# Tuning a nanobody against a CsbD family protein

The target is a CsbD family protein from Hyphomicrobiales, or possibly one domain of it. The binder is a 126-residue nanobody.

Target sequence: MDWNRVEGNWKQIKGKVKEQWGRLTDDDLDVIAGKRDQLEGKIQDRYGLEKDRVRTEIDEWYKRQGW

Starting nanobody: QVQLVESGGGLVQAGGSLRLSCAVSGRTSIVRTVGWFRQAPGKEREFVAGILLDIGETYVADSAKGRFTISRDNAKNSVYLQMDSLKPEDTALYYCAASEAFLDLPQAKPSRFDYWGQGTQVTVSS

Folding the sequences together gives this model.
Amino acid sequence: MDWNRVEGNWKQIKGKVKEQWGRLTDDDLDVIAGKRDQLEGKIQDRYGLEKDRVRTEIDEWYKRQGW
Amino acid sequence: QVQLVESGGGLVQAGGSLRLSCAVSGRTSIVRTVGWFRQAPGKEREFVAGILLDIGETYVADSAKGRFTISRDNAKNSVYLQMDSLKPEDTALYYCAASEAFLDLPQAKPSRFDYWGQGTQVTVSS
């Protein structure tokens, strides 16, 4: 996994993130700004999921993107 | 990868009740959202209710609020739509649908769902 690619292309990628986690607001996406730790925190806040579960969800989502 | 089979439809008098079932099979571990849609003749497919699996949060559309309840049974990989106080305008073909995403249920649209059942007919007579 190369999260630097997500961070460097956040403008093009954030829409796909919102499709996967629909409760993330546009303001949330602005705060995240491609940072993995910020995405983790916002998903936890919006869905009440445990930290390890959120990390697994992000890893699985990244794999599905084919990057 | 994921198959959905609806059951429980039928003919019922106004004021009656039905319980629809959606059996989910295949790669069930990738499913995050399940929703019920309905389509009456000449109308577009309408969102009725949805649930975020594992989280357990639900949403019911305004047209069915207070009358319909969505629930799940994780052991049976099934989702249910309990329909009470049925009206003739509830007559439609009811579809179960699934998404791999954690959808925003109040904004759910058919295009956001990856897998669909074939539907079960509900007919409410006056």
């Amino acid at each position: 996994m190369d999260w630097n690619r997500v961070e460097g292309n956040w403008k093009q990628i954030k829409g796909k993130v919102k499709e996967q986690w629909g409760r993330l607001t546009d303001d949330d996406l602005d705060v995240i700004a491609g940072k993995r730790d910020q995405l983790e925190g916002k998903i936890q806040d919006r869905y009440g999921l445990e930290k390890d579960r959120v990390r697994t969800e992000i890893d699985e989502w990244y794999k599905r993107q084919g990057w | 990868q994921v198959q959905l089979v609806e059951s429980g439809g039928g003919l019922v008098q106004a004021g009656g009740s039905l319980r629809l079932s959606c059996a989910v099979s295949g790669r069930t571990s990738i499913v995050r959202t399940v929703g019920w849609f309905r389509q009456a003749p000449g109308k577009e497919r309408e969102f009725v209710a949805g649930i975020l699996l594992d989280i357990g949060e639900t949403y019911v559309a305004d047209s069915a609020k207070g009358r319909f309840t969505i629930s799940r049974d994780n052991a049976k990989n099934s989702v249910y739509l309990q329909m009470d106080s049925l009206k003739p305008e509830d007559t439609a073909l009811y579809y179960c649908a699934a998404s791999e995403a954690f959808l925003d249920l109040p904004q759910a649209k058919p295009s956001r769902f990856d897998y669909w059942g074939q539907g079960t007919q509900v007919t409410v007579s006056s």

Numbering is sequential along each chain and follows no antibody scheme. The target site comprises helical residues Glu19, Gln20, Tyr47, Arg53, Glu57, Glu60 and Arg64, and loop residues Trp21, Gly22, Arg23 and Leu49. It thus combines aromatic and aliphatic surface with charges of both signs.

The starting nanobody meets it with Arg32 in CDR1; Leu52, Asp54, Ile55 and Glu57 in CDR2; and Glu100, Ala101, Phe102, Asp104 and Arg112 in CDR3. Each mutant is compared with the parent sequence, meaning the best design up to that point. All structures and effects on binding are computed predictions, not laboratory measurements.

## 1. p.Arg32Val

Consider p.Arg32Val in CDR1, which is predicted to worsen binding greatly. The binder's Arg32 forms a salt bridge with target Glu57, although it also lies near the like-charged target Arg53. Valine is short and uncharged, so losing the bridge is a plausible cause, but the mutant cannot be placed reliably on the target.

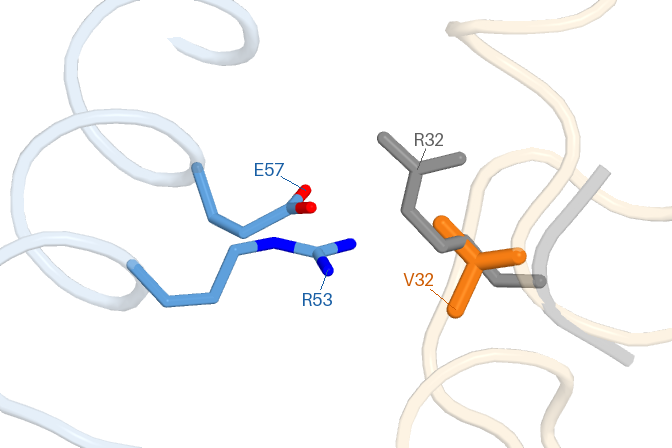
The p.Arg32Val replacement, with the old side chain in gray, the new one in orange, and target Arg53 and Glu57 in blue. These views use one predicted model apiece and draw its polar contacts as dashes; the description keeps to bonds found in a majority of the models.

## 2. p.Arg32Tyr

Introduced into this binder, p.Arg32Tyr is a large predicted setback for binding. Again no dependable complex emerges, so the new contacts are unknown. Tyrosine offers bulk and a hydroxyl group, which apparently cannot stand in for a positive charge facing target Glu57. The parent sequence keeps arginine.

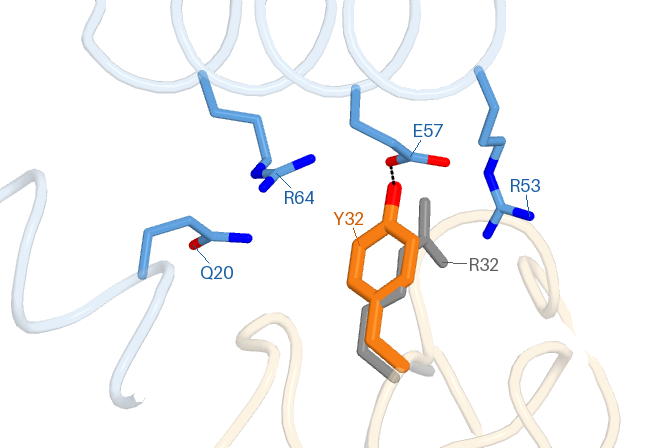
The p.Arg32Tyr replacement with target Gln20, Arg53, Glu57 and Arg64.

## 3. p.Glu57Tyr

When p.Glu57Tyr is applied to the binder's CDR2, binding is expected to weaken sharply. The binder's Glu57 forms a salt bridge with target Arg23, whereas tyrosine only grazes that residue. An aromatic ring can stack against arginine, but here it seems to offer little in exchange for the charge pair.

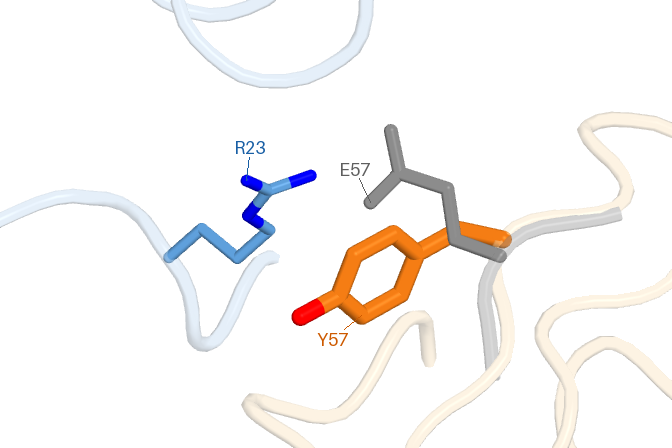
The binder's p.Glu57Tyr replacement with target Arg23.

## 4. p.Asp54Leu

Relative to the parent sequence, p.Asp54Leu in CDR2 makes the nanobody a better predicted binder. Aspartate's salt bridge with target Arg53 disappears, and leucine only brushes target Arg53 and Glu57. However, binder Arg32 no longer sits close to target Arg53. Relief of that repulsion may contribute, as may the lower cost of removing water from leucine. Leu54 is carried forward.

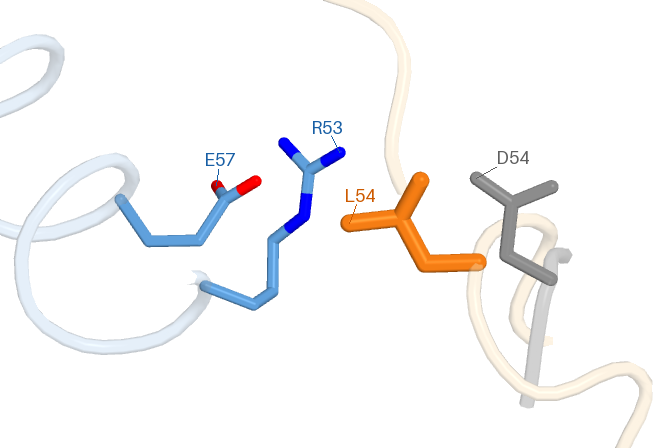
The p.Asp54Leu replacement with target Arg53 and Glu57.

## 5. p.Asp104Gly

In models of the complex, the CDR3 mutant p.Asp104Gly binds far less favorably than the parent sequence. Aspartate rests against target Gly22, while glycine hardly reaches it. Removing the side chain also frees the backbone, which could make the loop's bound shape harder to hold.

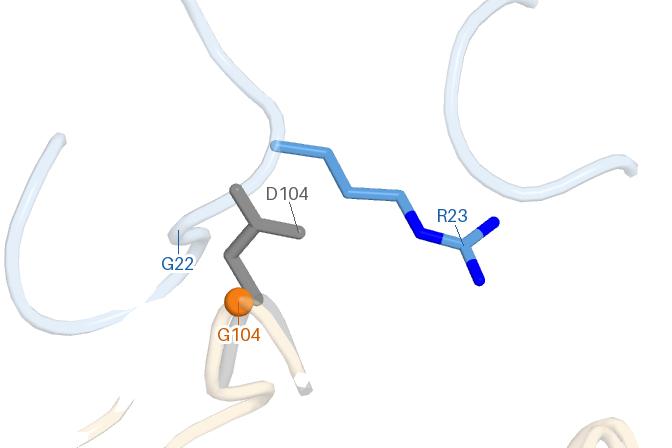
The p.Asp104Gly replacement with target Gly22 and Arg23.

## 6. p.Asp104Ala

Consider p.Asp104Ala, which is predicted to worsen binding. Alanine preserves the packing against target Gly22, perhaps explaining why it costs less than glycine. The contacts do not account for the remaining loss, though aspartate may support the loop or attract nearby target Arg23. Asp104 stays in the parent sequence.

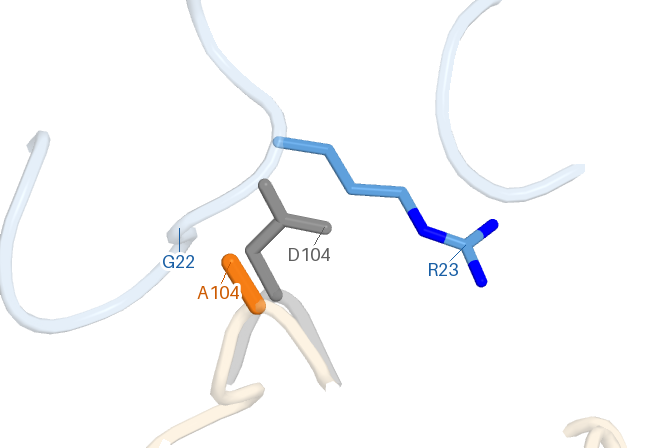
The p.Asp104Ala replacement with target Gly22 and Arg23.

## 7. p.Arg32Gln

Introduced into the parent sequence, p.Arg32Gln is a major setback for computed binding. The salt bridge to target Glu57 gives way to a glancing contact. Elsewhere, binder Leu54 settles against target Leu49 and Arg53, while binder Phe102 leaves that leucine. Glutamine is long and polar but neutral, which strengthens the inference that position 32 needs a positive charge.

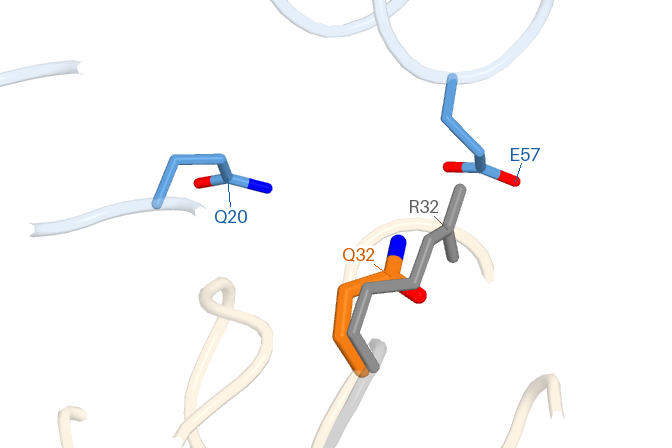
The p.Arg32Gln replacement with target Gln20 and Glu57.

## 8. p.Arg112Asp

When p.Arg112Asp is applied to CDR3, binding is expected to remain about the same. Arginine donates a hydrogen bond to the backbone of target Glu19, and aspartate makes no lasting contact. Tolerance of both the lost bond and the reversed charge suggests that this side chain contributes little.

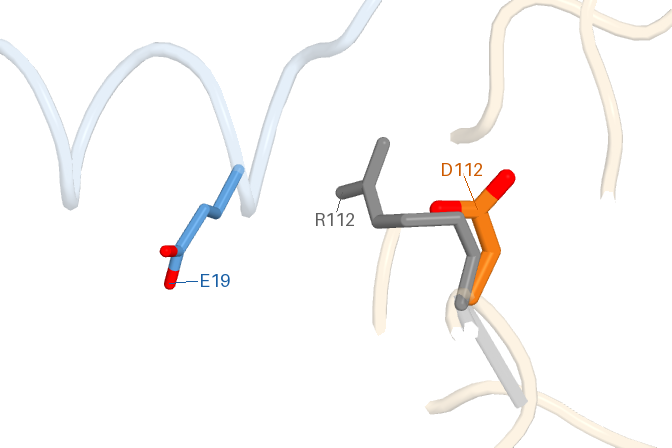
The p.Arg112Asp replacement with target Glu19.

## 9. p.Arg112Leu

Relative to the parent sequence, p.Arg112Leu gives a roughly equivalent predicted binder. The hydrogen bond to target Glu19 is lost, and leucine finds no stable partner for its hydrophobic surface. Binder Asp104 picks up packing against target Arg23, with no evident net benefit.

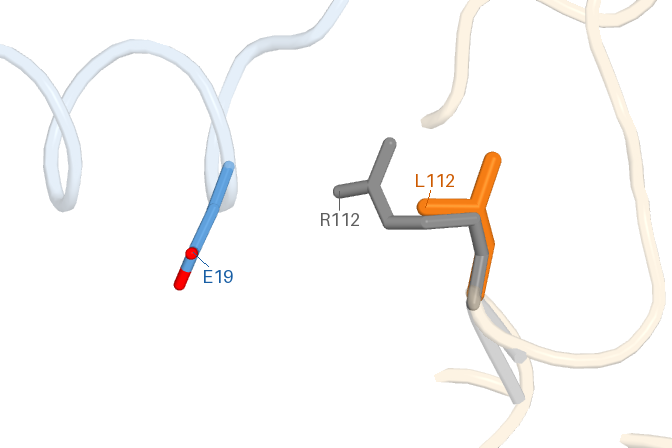
The p.Arg112Leu replacement with target Glu19.

## 10. p.Arg112Tyr

In the modelled complex, the p.Arg112Tyr mutant binds about as favorably as the parent sequence. Neither the ring nor the hydroxyl supplies a persistent contact in place of the bond to target Glu19. As in the leucine mutant, binder Asp104 comes to rest against target Arg23.

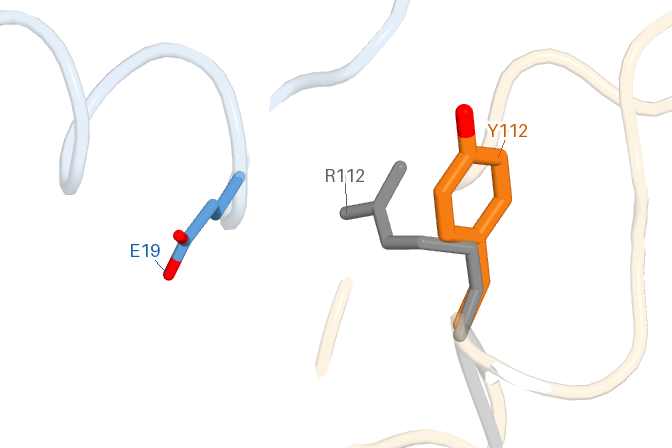
The p.Arg112Tyr replacement with target Glu19.

## 11. p.Arg112Glu

Consider p.Arg112Glu, which leaves predicted binding essentially alone. Glutamate also gives up the bond to target Glu19 without engaging anything else consistently. Acidic, aliphatic and aromatic side chains all behave alike here, so that bond appears dispensable. None is adopted, and the binder retains Arg112.

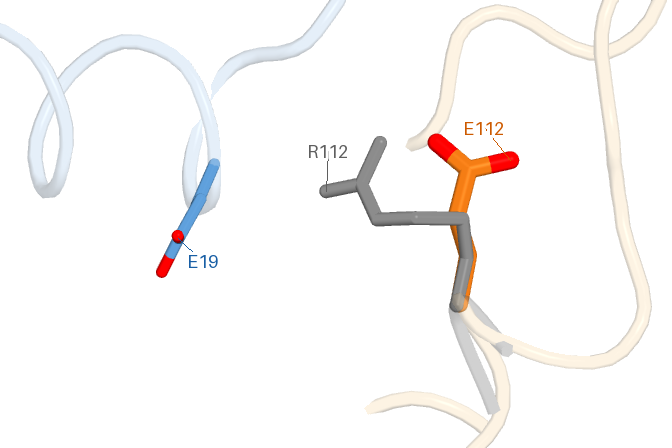
The p.Arg112Glu replacement with target Glu19.

## 12. p.Ala101Glu

Introduced into CDR3, p.Ala101Glu is a severe setback for predicted binding. Alanine's methyl group fits against target Gln20, whereas the mutant's placement is too uncertain to interpret. A larger, acidic side chain might crowd this spot or be repelled by neighboring target Glu19.

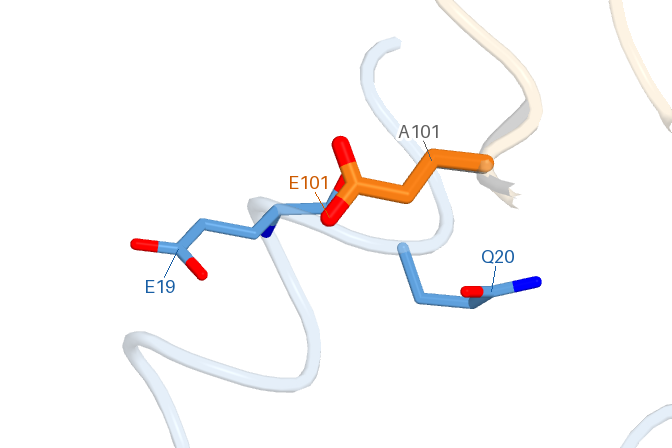
The p.Ala101Glu replacement with target Glu19 and Gln20.

## 13. p.Arg32Lys

When p.Arg32Lys is applied, binding is expected to strengthen. Arginine pairs only with target Glu57, while lysine forms salt bridges with both Glu57 and Glu60, about a helical turn apart. Binder Leu54 gains packing against target Leu49 and Arg53, and binder Phe102 loses its contact with that leucine. The same shifts accompany the unfavorable glutamine replacement, so the double salt bridge is the likelier source of the gain. Lys32 joins Leu54 in the parent sequence.

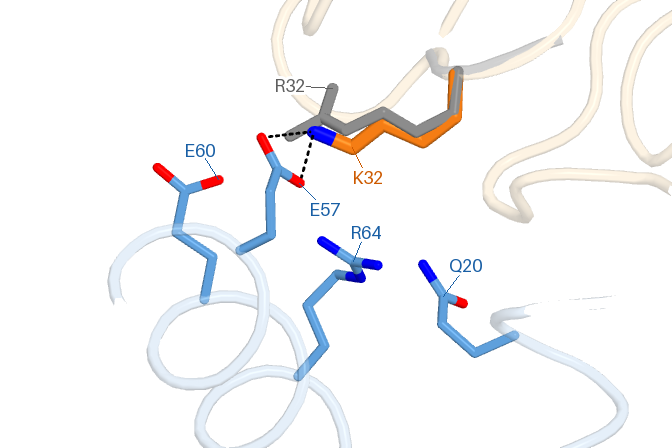
The p.Arg32Lys replacement with target Gln20, Glu57, Glu60 and Arg64.

## 14. p.Leu52Ile

Relative to the parent sequence, p.Leu52Ile in CDR2 yields a comparable predicted binder. Both isomers lie against target Tyr47, suggesting that the ring accepts either branching pattern. Binder Glu100 adds a backbone hydrogen bond with target Arg64, while binder Asp104 loses its packing against target Gly22. The parent sequence keeps Leu52.

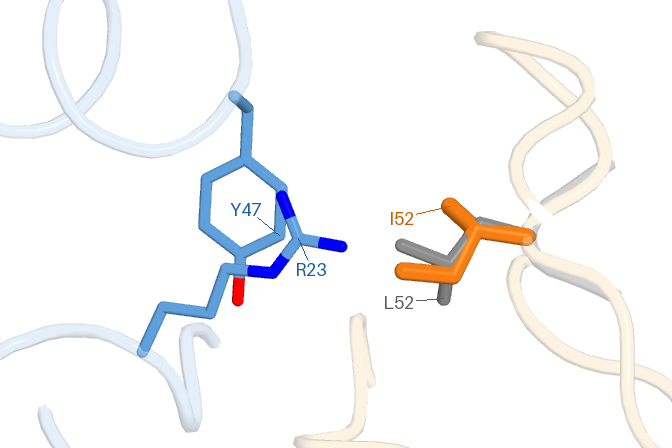
The p.Leu52Ile replacement with target Arg23 and Tyr47.

## 15. p.Phe102Leu

In the computed complex, the CDR3 mutant p.Phe102Leu binds about as well as the parent sequence. Leucine preserves the main-chain hydrogen bonds with target Gln20 and Gly22, a backbone hydrogen bond with target Tyr47, and packing against target Trp21 and Tyr47. It loses contact with target Glu57. Meanwhile, binder Ile55 gains packing against target Tyr47, and binder Leu54 loses it against target Arg53. An aromatic ring seems unnecessary here, but the replacement is not adopted.

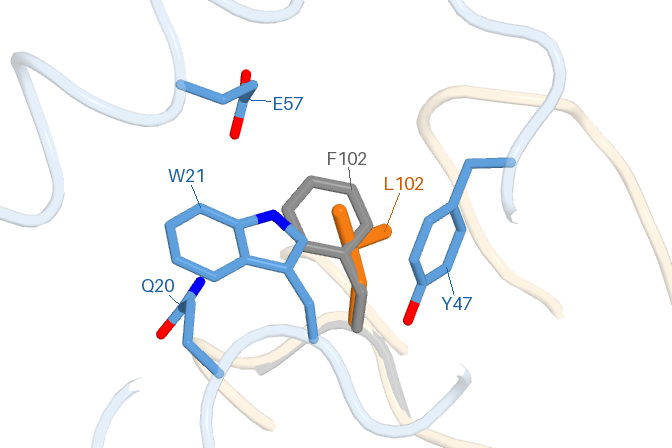
The p.Phe102Leu replacement with target Gln20, Trp21, Tyr47 and Glu57.

## 16. p.Ala101Tyr

Consider p.Ala101Tyr, which worsens modelled binding. Tyrosine extends alanine's contact with target Gln20 to include Glu19, and binder Ile55 gains packing against target Tyr47. Yet binder Glu100 loses its salt bridge with target Arg64. Together with the glutamate mutant, this suggests that bulk at position 101 disturbs how CDR3 sits. Alanine stays.

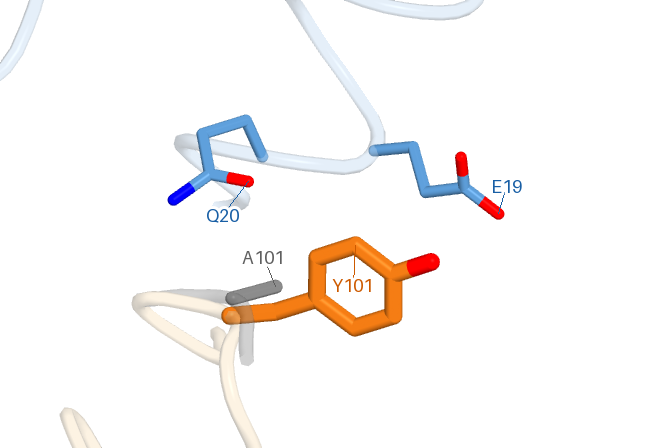
The p.Ala101Tyr replacement with target Glu19 and Gln20.

## 17. p.Phe102Met

Introduced into the parent sequence, p.Phe102Met is an improvement for predicted binding. Methionine retains the backbone hydrogen bonds and the packing against target Trp21 and Tyr47, while trading contact with target Glu57 for target Leu49. Leucine at this position does not pick up Leu49, so methionine's longer, flexible chain may fit this hydrophobic patch better. Met102 is carried forward.

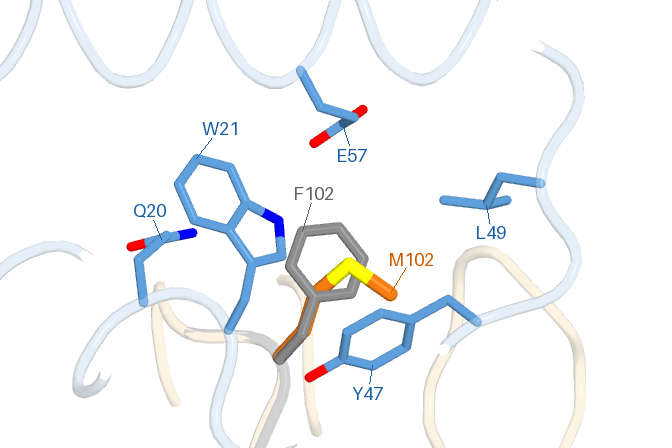
The p.Phe102Met replacement with target Gln20, Trp21, Tyr47, Leu49 and Glu57.

## The resulting design and the target's preferences

The best design combines p.Arg32Lys, p.Asp54Leu and p.Phe102Met. It is predicted to bind far better than the starting nanobody, and its interface is modelled with confidence.

Final nanobody: QVQLVESGGGLVQAGGSLRLSCAVSGRTSIVKTVGWFRQAPGKEREFVAGILLLIGETYVADSAKGRFTISRDNAKNSVYLQMDSLKPEDTALYYCAASEAMLDLPQAKPSRFDYWGQGTQVTVSS

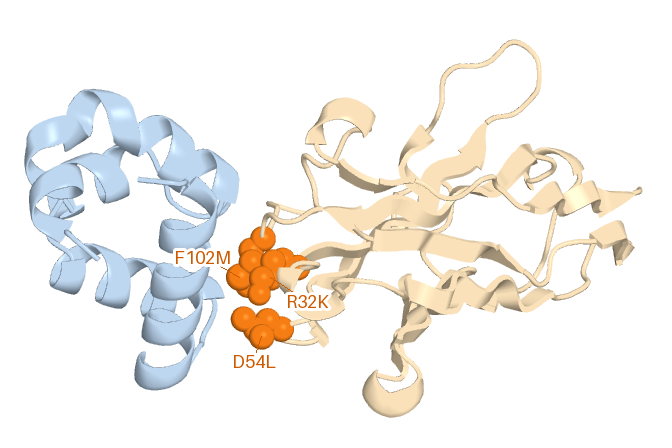
The whole final complex, with the target in pale blue, the binder in pale orange, and side chains that differ from the start as orange spheres.

The predictions favor hydrophobic side chains over target Trp21, Tyr47 and Leu49. Binder Met102 touches all three while its backbone pairs with target Gln20 and Gly22. In CDR2, leucine or isoleucine at position 52 suits target Tyr47, and Leu54 and Ile55 cover target Leu49. Leucine is preferred to aspartate at position 54 even at the price of a salt bridge.

Around this patch, the predictions favor specific charge pairs. Binder position 32 needs a positive side chain, preferably lysine, facing target Glu57 and Glu60. The binder's own Glu57 is best kept acidic opposite target Arg23. The bridge from binder Glu100 to target Arg64 also looks worth preserving, although no mutant tests it directly.

The replacements predicted to cost binding are neutral residues at binder position 32, tyrosine at 57, glutamate or tyrosine in place of the small Ala101, and glycine or alanine in place of Asp104, which may matter for loop shape. Binder position 112 tolerates every side chain tried and appears to carry little of the interface.